Reading a minibinder's interface with a bacterial tyrosine recombinase

The surface covered by the binder is a helix of the target, together with nearby loops and the start of the chain. It mixes aromatic rings, small polar side chains and positive charges. The target is a bacterial Tyr recombinase domain-containing protein, and the minibinder is 70 residues long.

Target sequence: MGSSIPIKNIQEINCIKDLYRQKNQISELIMFTLAINTGIDLISLLNLRVKDIKNKKYLCIEKNKSIPLNEEILKLIAEVIKDKKNNEYLFSNANGNKRHRTTVFYSFKNIIAELGLRNKYSVASWRKTFAYHYYHKYKDLSYLQWLFNQTNINMALKFIDEDENMNLRYRDGISL

Starting binder: GADELIDAILEVMMDMNQANLKIIFEKQMDIEKDDEDPDEDALRKLLAEARALLAKQQAEEAAEEGEEEN

Folding the sequences together gives this model.
Amino acid sequence: MGSSIPIKNIQEINCIKDLYRQKNQISELIMFTLAINTGIDLISLLNLRVKDIKNKKYLCIEKNKSIPLNEEILKLIAEVIKDKKNNEYLFSNANGNKRHRTTVFYSFKNIIAELGLRNKYSVASWRKTFAYHYYHKYKDLSYLQWLFNQTNINMALKFIDEDENMNLRYRDGISL
Amino acid sequence: GADELIDAILEVMMDMNQANLKIIFEKQMDIEKDDEDPDEDALRKLLAEARALLAKQQAEEAAEEGEEEN
């Protein structure tokens, strides 16, 4: 999963969402949408229980690290959890147990293949996608380093598919 | 442990075509369907099989590129 790249193109993101919706894969739509909007990793995502998100406008992705949820996500979640108990997994398999990472990986690769998108997109792309779009909106690399427990700024730049020369240009471009 | 082996298998699967992806996915789900610890020896064997299958795919793809330049 280290060779996966962020999904930089918003139209591709929308195509992925639309295809999940078209195939009635609502759980996968929510998994994808949550991950690209919060940066939650897949293991933590699959460990979520209804009580972790019910009646909340934020998602705790790690102890003391919370990301606010937008109205689109809140509406999707409300629909999925309306018939679920607080201790149930938010995303369960047919047996009511936690879903295997492998099924999420396979489902996403099938979507990518059906859309004819880049084969370097995988579930590992989900967190990188959040980080890329967050950085380009807010230019706050320190927040991303904190959020992802990264101590080297160049490692954070690599995570979002940026290079050291881009970072240097930003630094040199400010002479206050 | 088992999580590291699963991650390694998923990494190999990234570059597989859809036919090979399905083969490895189905075998991996047979190993993981038990809710307890997956058999690590089975995962190691699957990782070796996945690597061999990907290498065969890549060799076939290289041969096809040579024929297309004809």

All structures and outcomes here are computed, and none is confirmed by experiment.

At the start, the binder's first helix sets Asp3 and Asp7 against the target's Arg101, and Leu10, Met13 and Met14 against its Phe105. The second helix lays Leu21 and Phe25 on the target's Tyr106, while Gln28 and Glu32 hydrogen-bond to its Thr102. Each candidate carries edits to the binder and is compared with the baseline, the best design so far.

Candidate 1. Problem: After L10Q and E11D, does predicted binding go down? Solution: Yes, it falls sharply. In the first helix, Leu10 rests on the target's Met1, Thr102 and Phe105, and Glu11 hydrogen-bonds to the Met1 backbone. The candidate has no reliable pose. A flexible, polar glutamine may cover Phe105 poorly, but this pair alone cannot separate the edits.

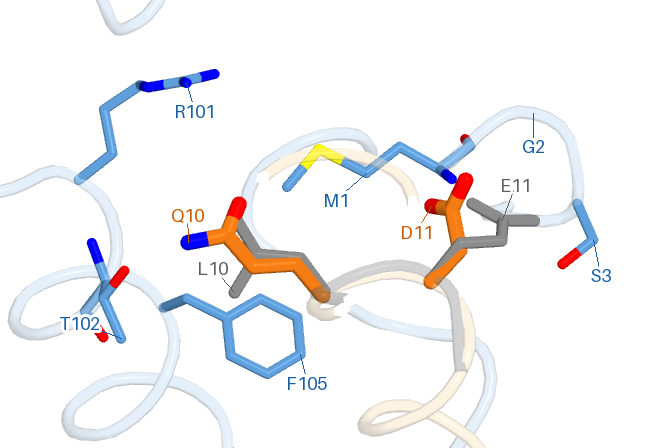
L10Q and E11D on the baseline's pose near target Met1, Thr102 and Phe105, with old side chains gray, new ones orange and target residues blue. Throughout, dashed lines are the polar contacts of just the one model drawn; the text follows the consensus of the predictions, so the two can differ.

Candidate 2. Problem: True or false: Q28K would boost predicted affinity. Solution: False; it drops steeply. Gln28, in the second helix, touches and hydrogen-bonds to the target's Thr102. With lysine, the binder cannot be placed with confidence. A positive charge may be unwelcome near the target's His100 and Arg101.

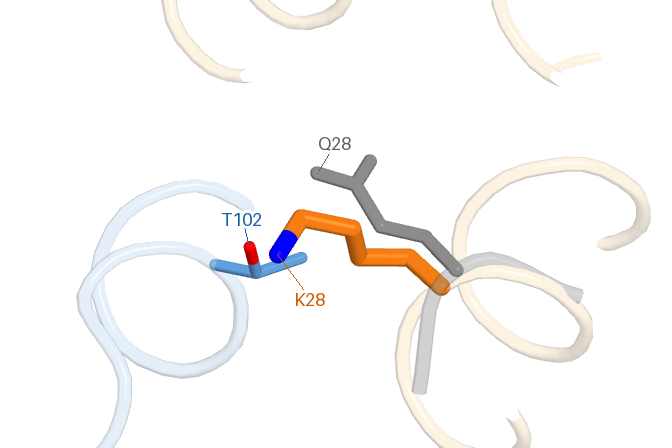
Q28K on the baseline's pose beside target Thr102.

Candidate 3. Problem: What verdict would you give E11D alone? Solution: Neutral; predicted binding is about flat, and the baseline stays. The shorter aspartate still touches the target's Met1 but loses the hydrogen bond to its backbone, while the binder's Leu21 picks up the target's Lys109. That bond seems dispensable, which points to L10Q as the trouble in candidate 1.

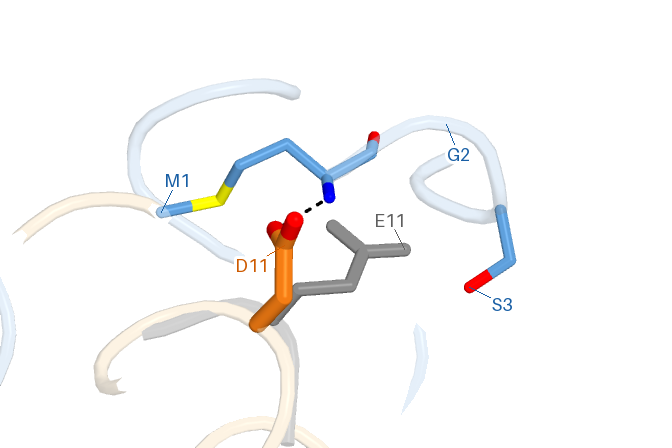
E11D beside target Met1, Gly2 and Ser3.

Candidate 4. Problem: What binding outcome do you expect from L10P with F25V? Solution: It is likely much impaired, and no trustworthy pose emerges. Proline tends to disrupt a helix, here at the spot where Leu10 meets the target's Phe105. Valine is much smaller than Phe25, which spans the target's Thr102, Thr103 and Tyr106 from the second helix. Either edit could contribute.

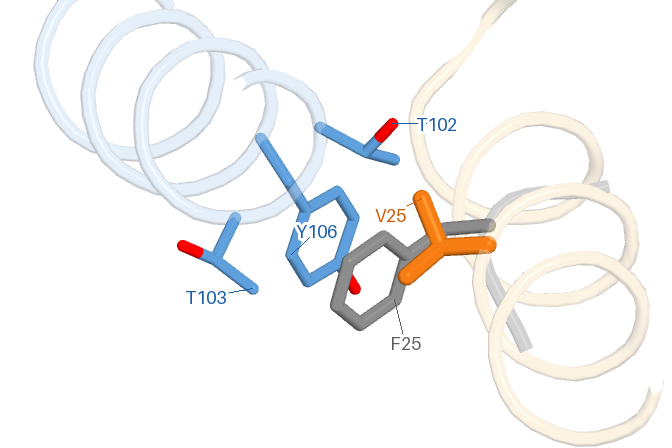
F25V on the baseline's pose by target Thr102, Thr103 and Tyr106.

Candidate 5. Problem: Do F25W and E32K lower predicted binding? Solution: Yes, by a wide margin, leaving the pose uncertain. Tryptophan may crowd the space that Phe25 fills beside the target's Tyr106. Lysine reverses the charge of Glu32, the second-helix residue that hydrogen-bonds to the target's Thr102 and His100. Their effects cannot be told apart.

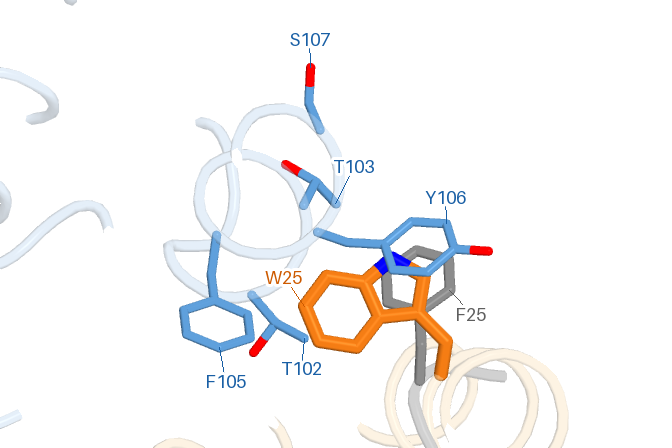
F25W on the baseline's pose near target Thr102, Thr103 and Tyr106.

Candidate 6. Problem: True or false: E11R would raise modelled affinity. Solution: False; it falls a long way, and the binder finds no dependable position. Since aspartate is tolerated here, losing the hydrogen bond to the target's Met1 is probably not the cause. Arginine's bulk or positive charge more plausibly conflicts with the target's amino terminus.

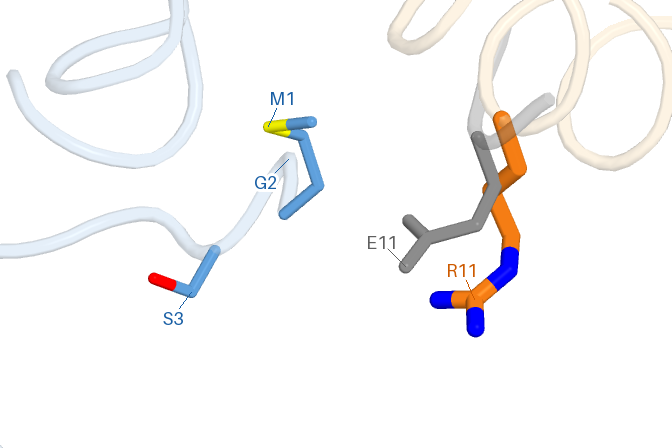
E11R near target Met1, Gly2 and Ser3.

Candidate 7. Problem: How would you judge L10M? Solution: Unfavorable; predicted binding goes down. Methionine keeps leucine's contacts with the target's Thr102 and Phe105 but trades Met1 for Arg101. Farther along, the binder's Asp34 gains a hydrogen bond to the target's Asn95. These contacts do not clearly explain the decline, though a hydrophobic side chain alone is apparently not enough.

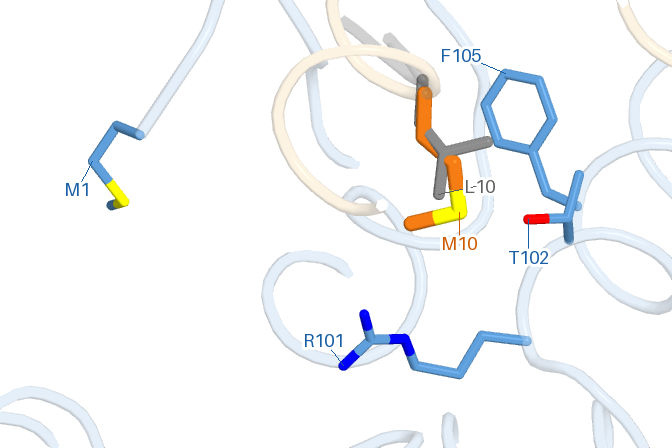
L10M among target Met1, Arg101, Thr102 and Phe105.

Candidate 8. Problem: How should F25H compare with the baseline? Solution: Binding is likely far weaker, and the model settles on no convincing pose. Histidine keeps a flat ring but is smaller and more polar than phenylalanine. This single edit suggests that the patch formed by the target's Thr102, Thr103 and Tyr106 prefers a broad, nonpolar face.

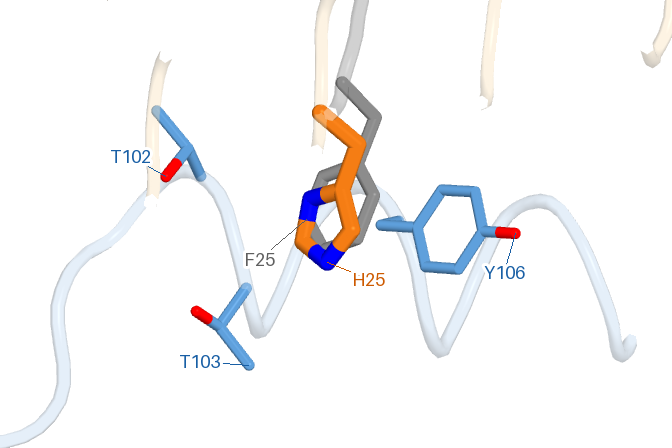
F25H beside target Thr102, Thr103 and Tyr106.

Candidate 9. Problem: After K22R and F25L, is predicted binding lower? Solution: Yes, much lower, with no secure placement. Lys22, in the second helix, only grazes the target's Tyr106, and arginine preserves its charge. Leucine removes the ring that Phe25 presses against that same tyrosine. F25L is the more natural suspect, but neither edit is tested alone.

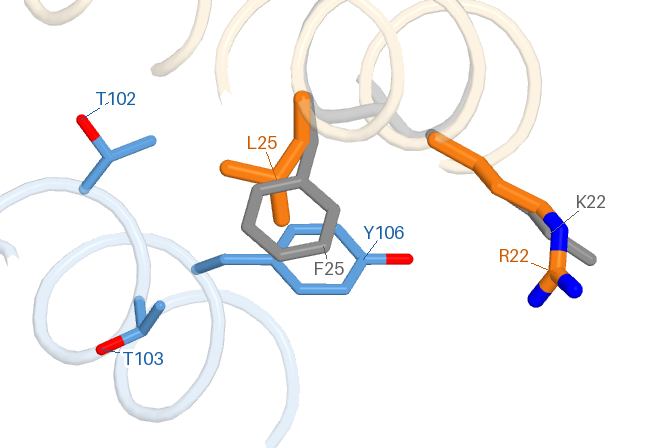
K22R and F25L on the baseline's pose near target Thr102, Thr103 and Tyr106.

Candidate 10. Problem: True or false: L10H with E11D would boost predicted affinity. Solution: True, it rises greatly, and both edits enter the new baseline. His10 keeps leucine's packing on the target's Thr102 and Phe105 and adds a hydrogen bond to Thr102. Asp11 gives up the target's Met1 and just brushes Gly2, while the binder's Ile6 gains contact with the target's Arg101. Because E11D alone is neutral, histidine probably drives the gain. Its rigid, polar ring may serve both the aromatic and the hydroxyl neighbor in a way that glutamine and methionine cannot.

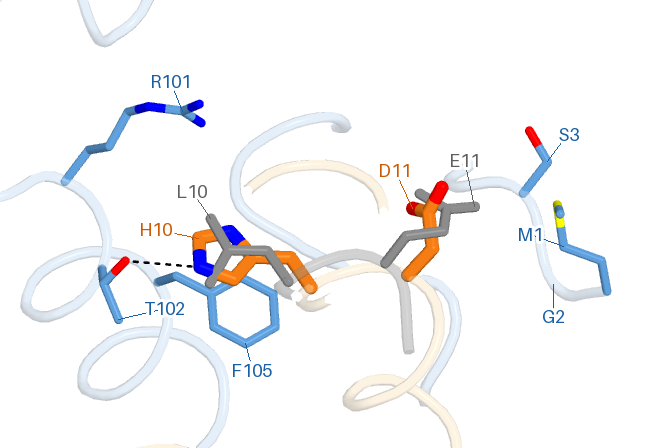
L10H and E11D near target Met1, Gly2, Thr102 and Phe105.

Candidate 11. Problem: What is your verdict on M14T? Solution: Favorable; predicted binding goes up, and Thr14 joins the baseline. Met14, late in the first helix, lies on the target's Ser4, Lys120 and Ser122. Threonine lets go of Ser4, keeps the others, and forms backbone hydrogen bonds with Lys109 and Asn119. The binder's Asp15 gains a hydrogen bond to the target's Ser3 and a salt bridge to Lys120, and its Asp3 reaches the target's Ile43. A smaller side chain may let the helix settle closer.

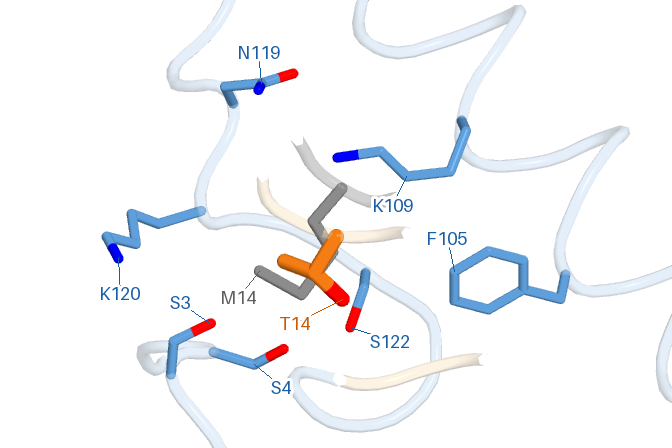
M14T among target Ser4, Lys109, Asn119, Lys120 and Ser122.

Candidate 12. Problem: What do you expect of Q28L? Solution: Binding is likely comparable, so Gln28 stays. Leucine still leans on the target's Thr102 but cannot hydrogen-bond to it. The binder's Glu32 gains packing and a backbone hydrogen bond with the target's His100, while Asp3 loses Ile43. The glutamine's bond looks optional, which suggests that lysine's earlier cost comes from its charge or length.

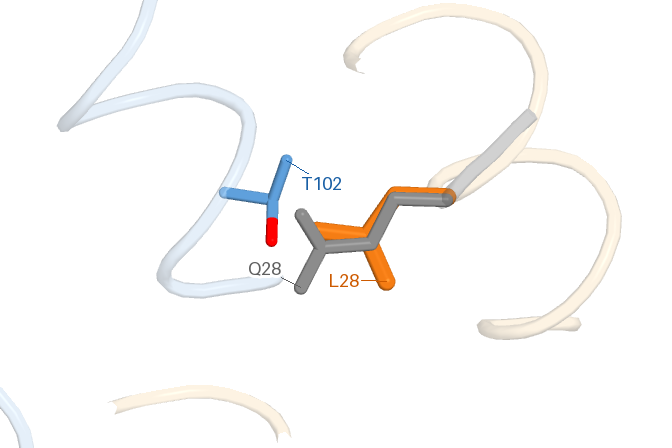
Q28L beside target Thr102.

Candidate 13. Problem: Do H10E and Q18P reduce predicted binding? Solution: Yes, severely. Glu10 forms a salt bridge with the target's Arg101 and still touches Phase105's ring, but histidine's packing and hydrogen bond with Thr102 are gone. In the second helix, Gln18 hydrogen-bonds to the target's Asn110 and touches Ala113, whereas proline holds no lasting contact. The new salt bridge does not make up for the combined changes.

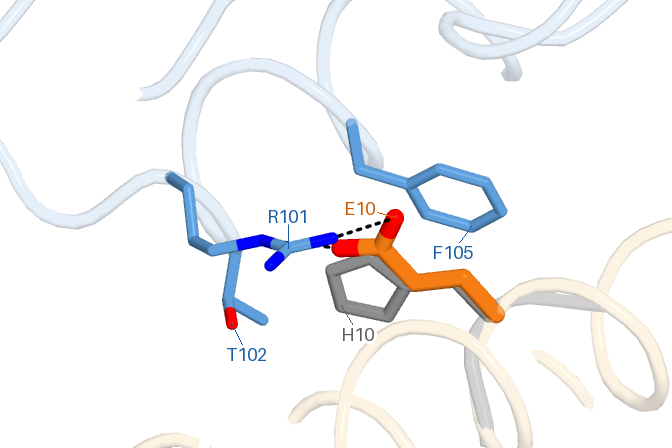
H10E near target Arg101, Thr102 and Phe105.

Candidate 14. Problem: True or false: D15H would improve computed affinity. Solution: False; it drops heavily. At the end of the first helix, Asp15 hydrogen-bonds to the target's Ser3 and forms a salt bridge with Lys120. Histidine instead bonds to the Gly2 backbone and merely rests against Lys120. Elsewhere, the binder's Glu32 gains a backbone bond with His100 and its Asp3 leaves Ile43. Both shifts also accompany the neutral Q28L, so the lost charge pair is the likelier cause.

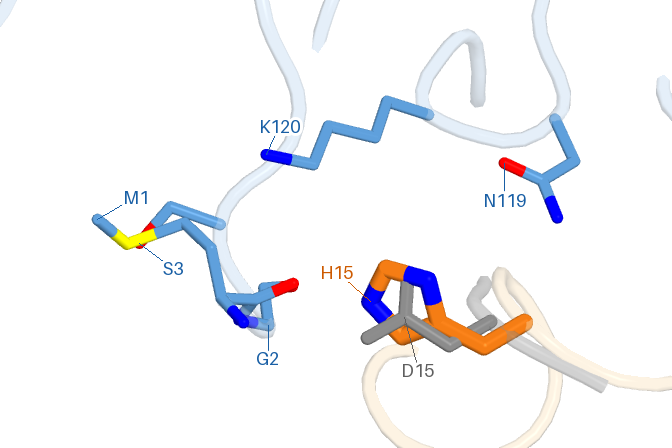
D15H near target Gly2, Ser3 and Lys120.

Candidate 15. Problem: What verdict do T14Q and M16L earn? Solution: Unfavorable; modelled binding declines. Gln14 touches the target's Ser4 and Lys120 and hydrogen-bonds to Ser122, but lacks threonine's backbone bonds with Lys109 and Asn119. In the loop between the helices, Met16 has a backbone bond with the target's Asn119 that Leu16 does not keep. The binder's Asp15 also loses Ser3 and Lys120, and its Leu21 loses Lys109. A longer residue 14 may hold this region away, as methionine seems to, though M16L could share the blame.

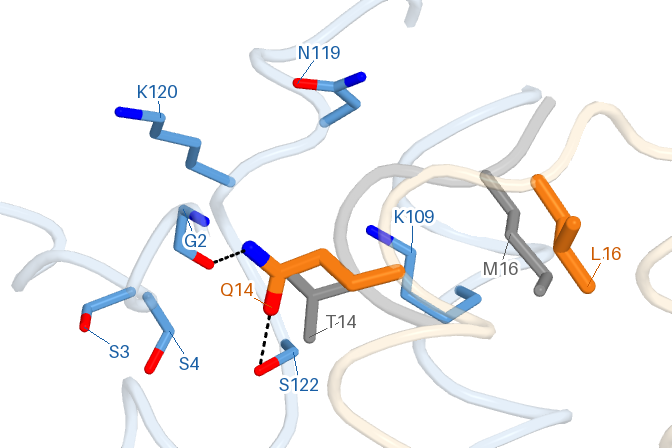
T14Q and M16L near target Ser4, Lys109, Asn119, Lys120 and Ser122.

Candidate 16. Problem: What is the expected effect of D7R with E32D? Solution: Binding is likely far poorer, and no credible pose remains. Asp7, in the first helix, forms a salt bridge with the target's Arg101, so arginine would put like charges together. Aspartate at 32 may fall short of the target's Thr102, which Glu32 reaches. Repulsion is a plausible cause, but the pair leaves it unproven.

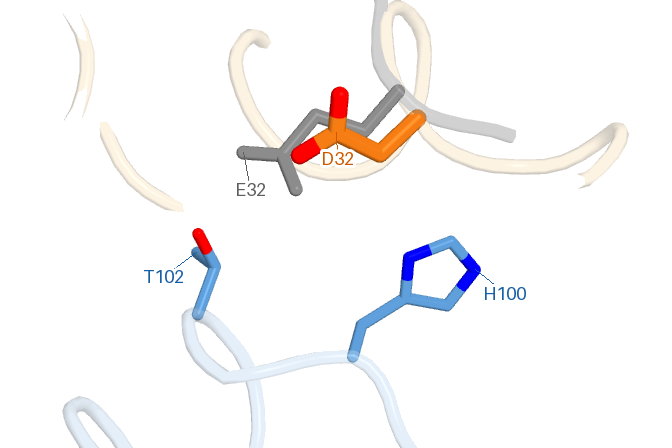
E32D on the baseline's pose near target His100 and Thr102.

Candidate 17. Problem: With F25V alone, does predicted binding go down? Solution: Yes, it plainly does. Valine keeps the target's Thr102 and Tyr106 but misses Thr103, which phenylalanine covers. The target's His100 loses the binder's Met29 and gains hydrogen bonds with Glu32 and Asp34. The small side chain seems to leave the patch underfilled.

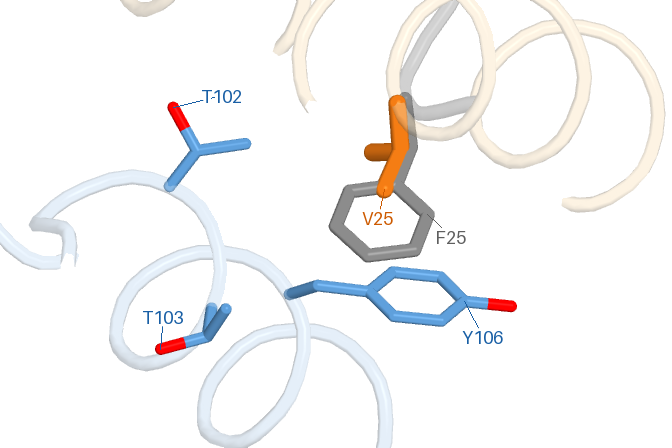
F25V beside target Thr102, Thr103 and Tyr106.

Candidate 18. Problem: True or false: Q18S with F25N would strengthen predicted binding. Solution: False; it weakens greatly, and the binder's position becomes unclear. Serine may be too short for Gln18's hydrogen bond to the target's Asn110, and asparagine puts a small polar group where Phe25 meets the target's Tyr106. Both edits could matter.

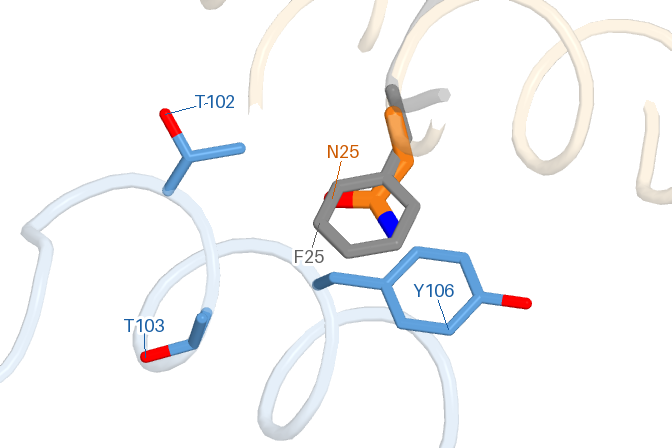
F25N near target Thr102, Thr103 and Tyr106.

The best design overall is candidate 11, which carries L10H, E11D and M14T. It has a confidently modelled interface and is predicted to bind far better than the start.

Final binder: GADELIDAIHDVMTDMNQANLKIIFEKQMDIEKDDEDPDEDALRKLLAEARALLAKQQAEEAAEEGEEEN

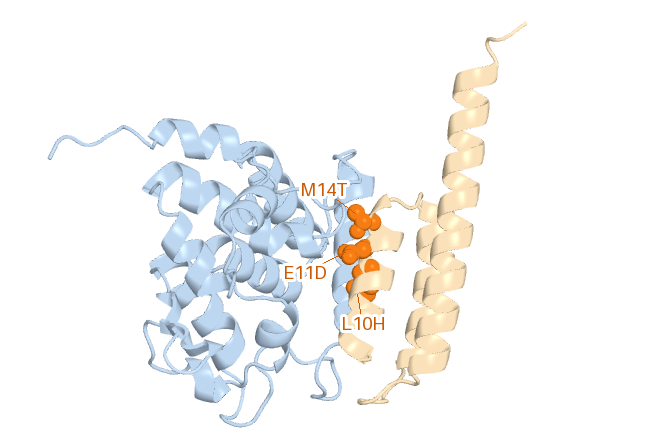
The final complex, with the target pale blue, the binder pale orange and the side chains changed from the start as orange spheres.

What does this target want from a binder? The predictions favor a side chain that can both pack and hydrogen-bond around the target's Thr102 and Phe105, with histidine at binder position 10 the best tried. They favor phenylalanine at 25 across Thr102, Thr103 and Tyr106, since every candidate that replaces it fares worse. Near the target's Asn119 and Lys120, they favor a compact threonine at 14 and a negative aspartate at 15.

The favored design also keeps Asp3 and Asp7 facing the target's Arg101, Gln18 at Asn110 and Glu32 at Thr102, although none of these is tested alone. Position 11 accepts either acidic residue, and position 28 accepts glutamine or leucine. The predictions argue against positive charges at 11 and 28, and against smaller or more polar residues at 25. On the weaker evidence of paired edits, they also discourage positive charges at 7 and 32 and proline in the contacting helices.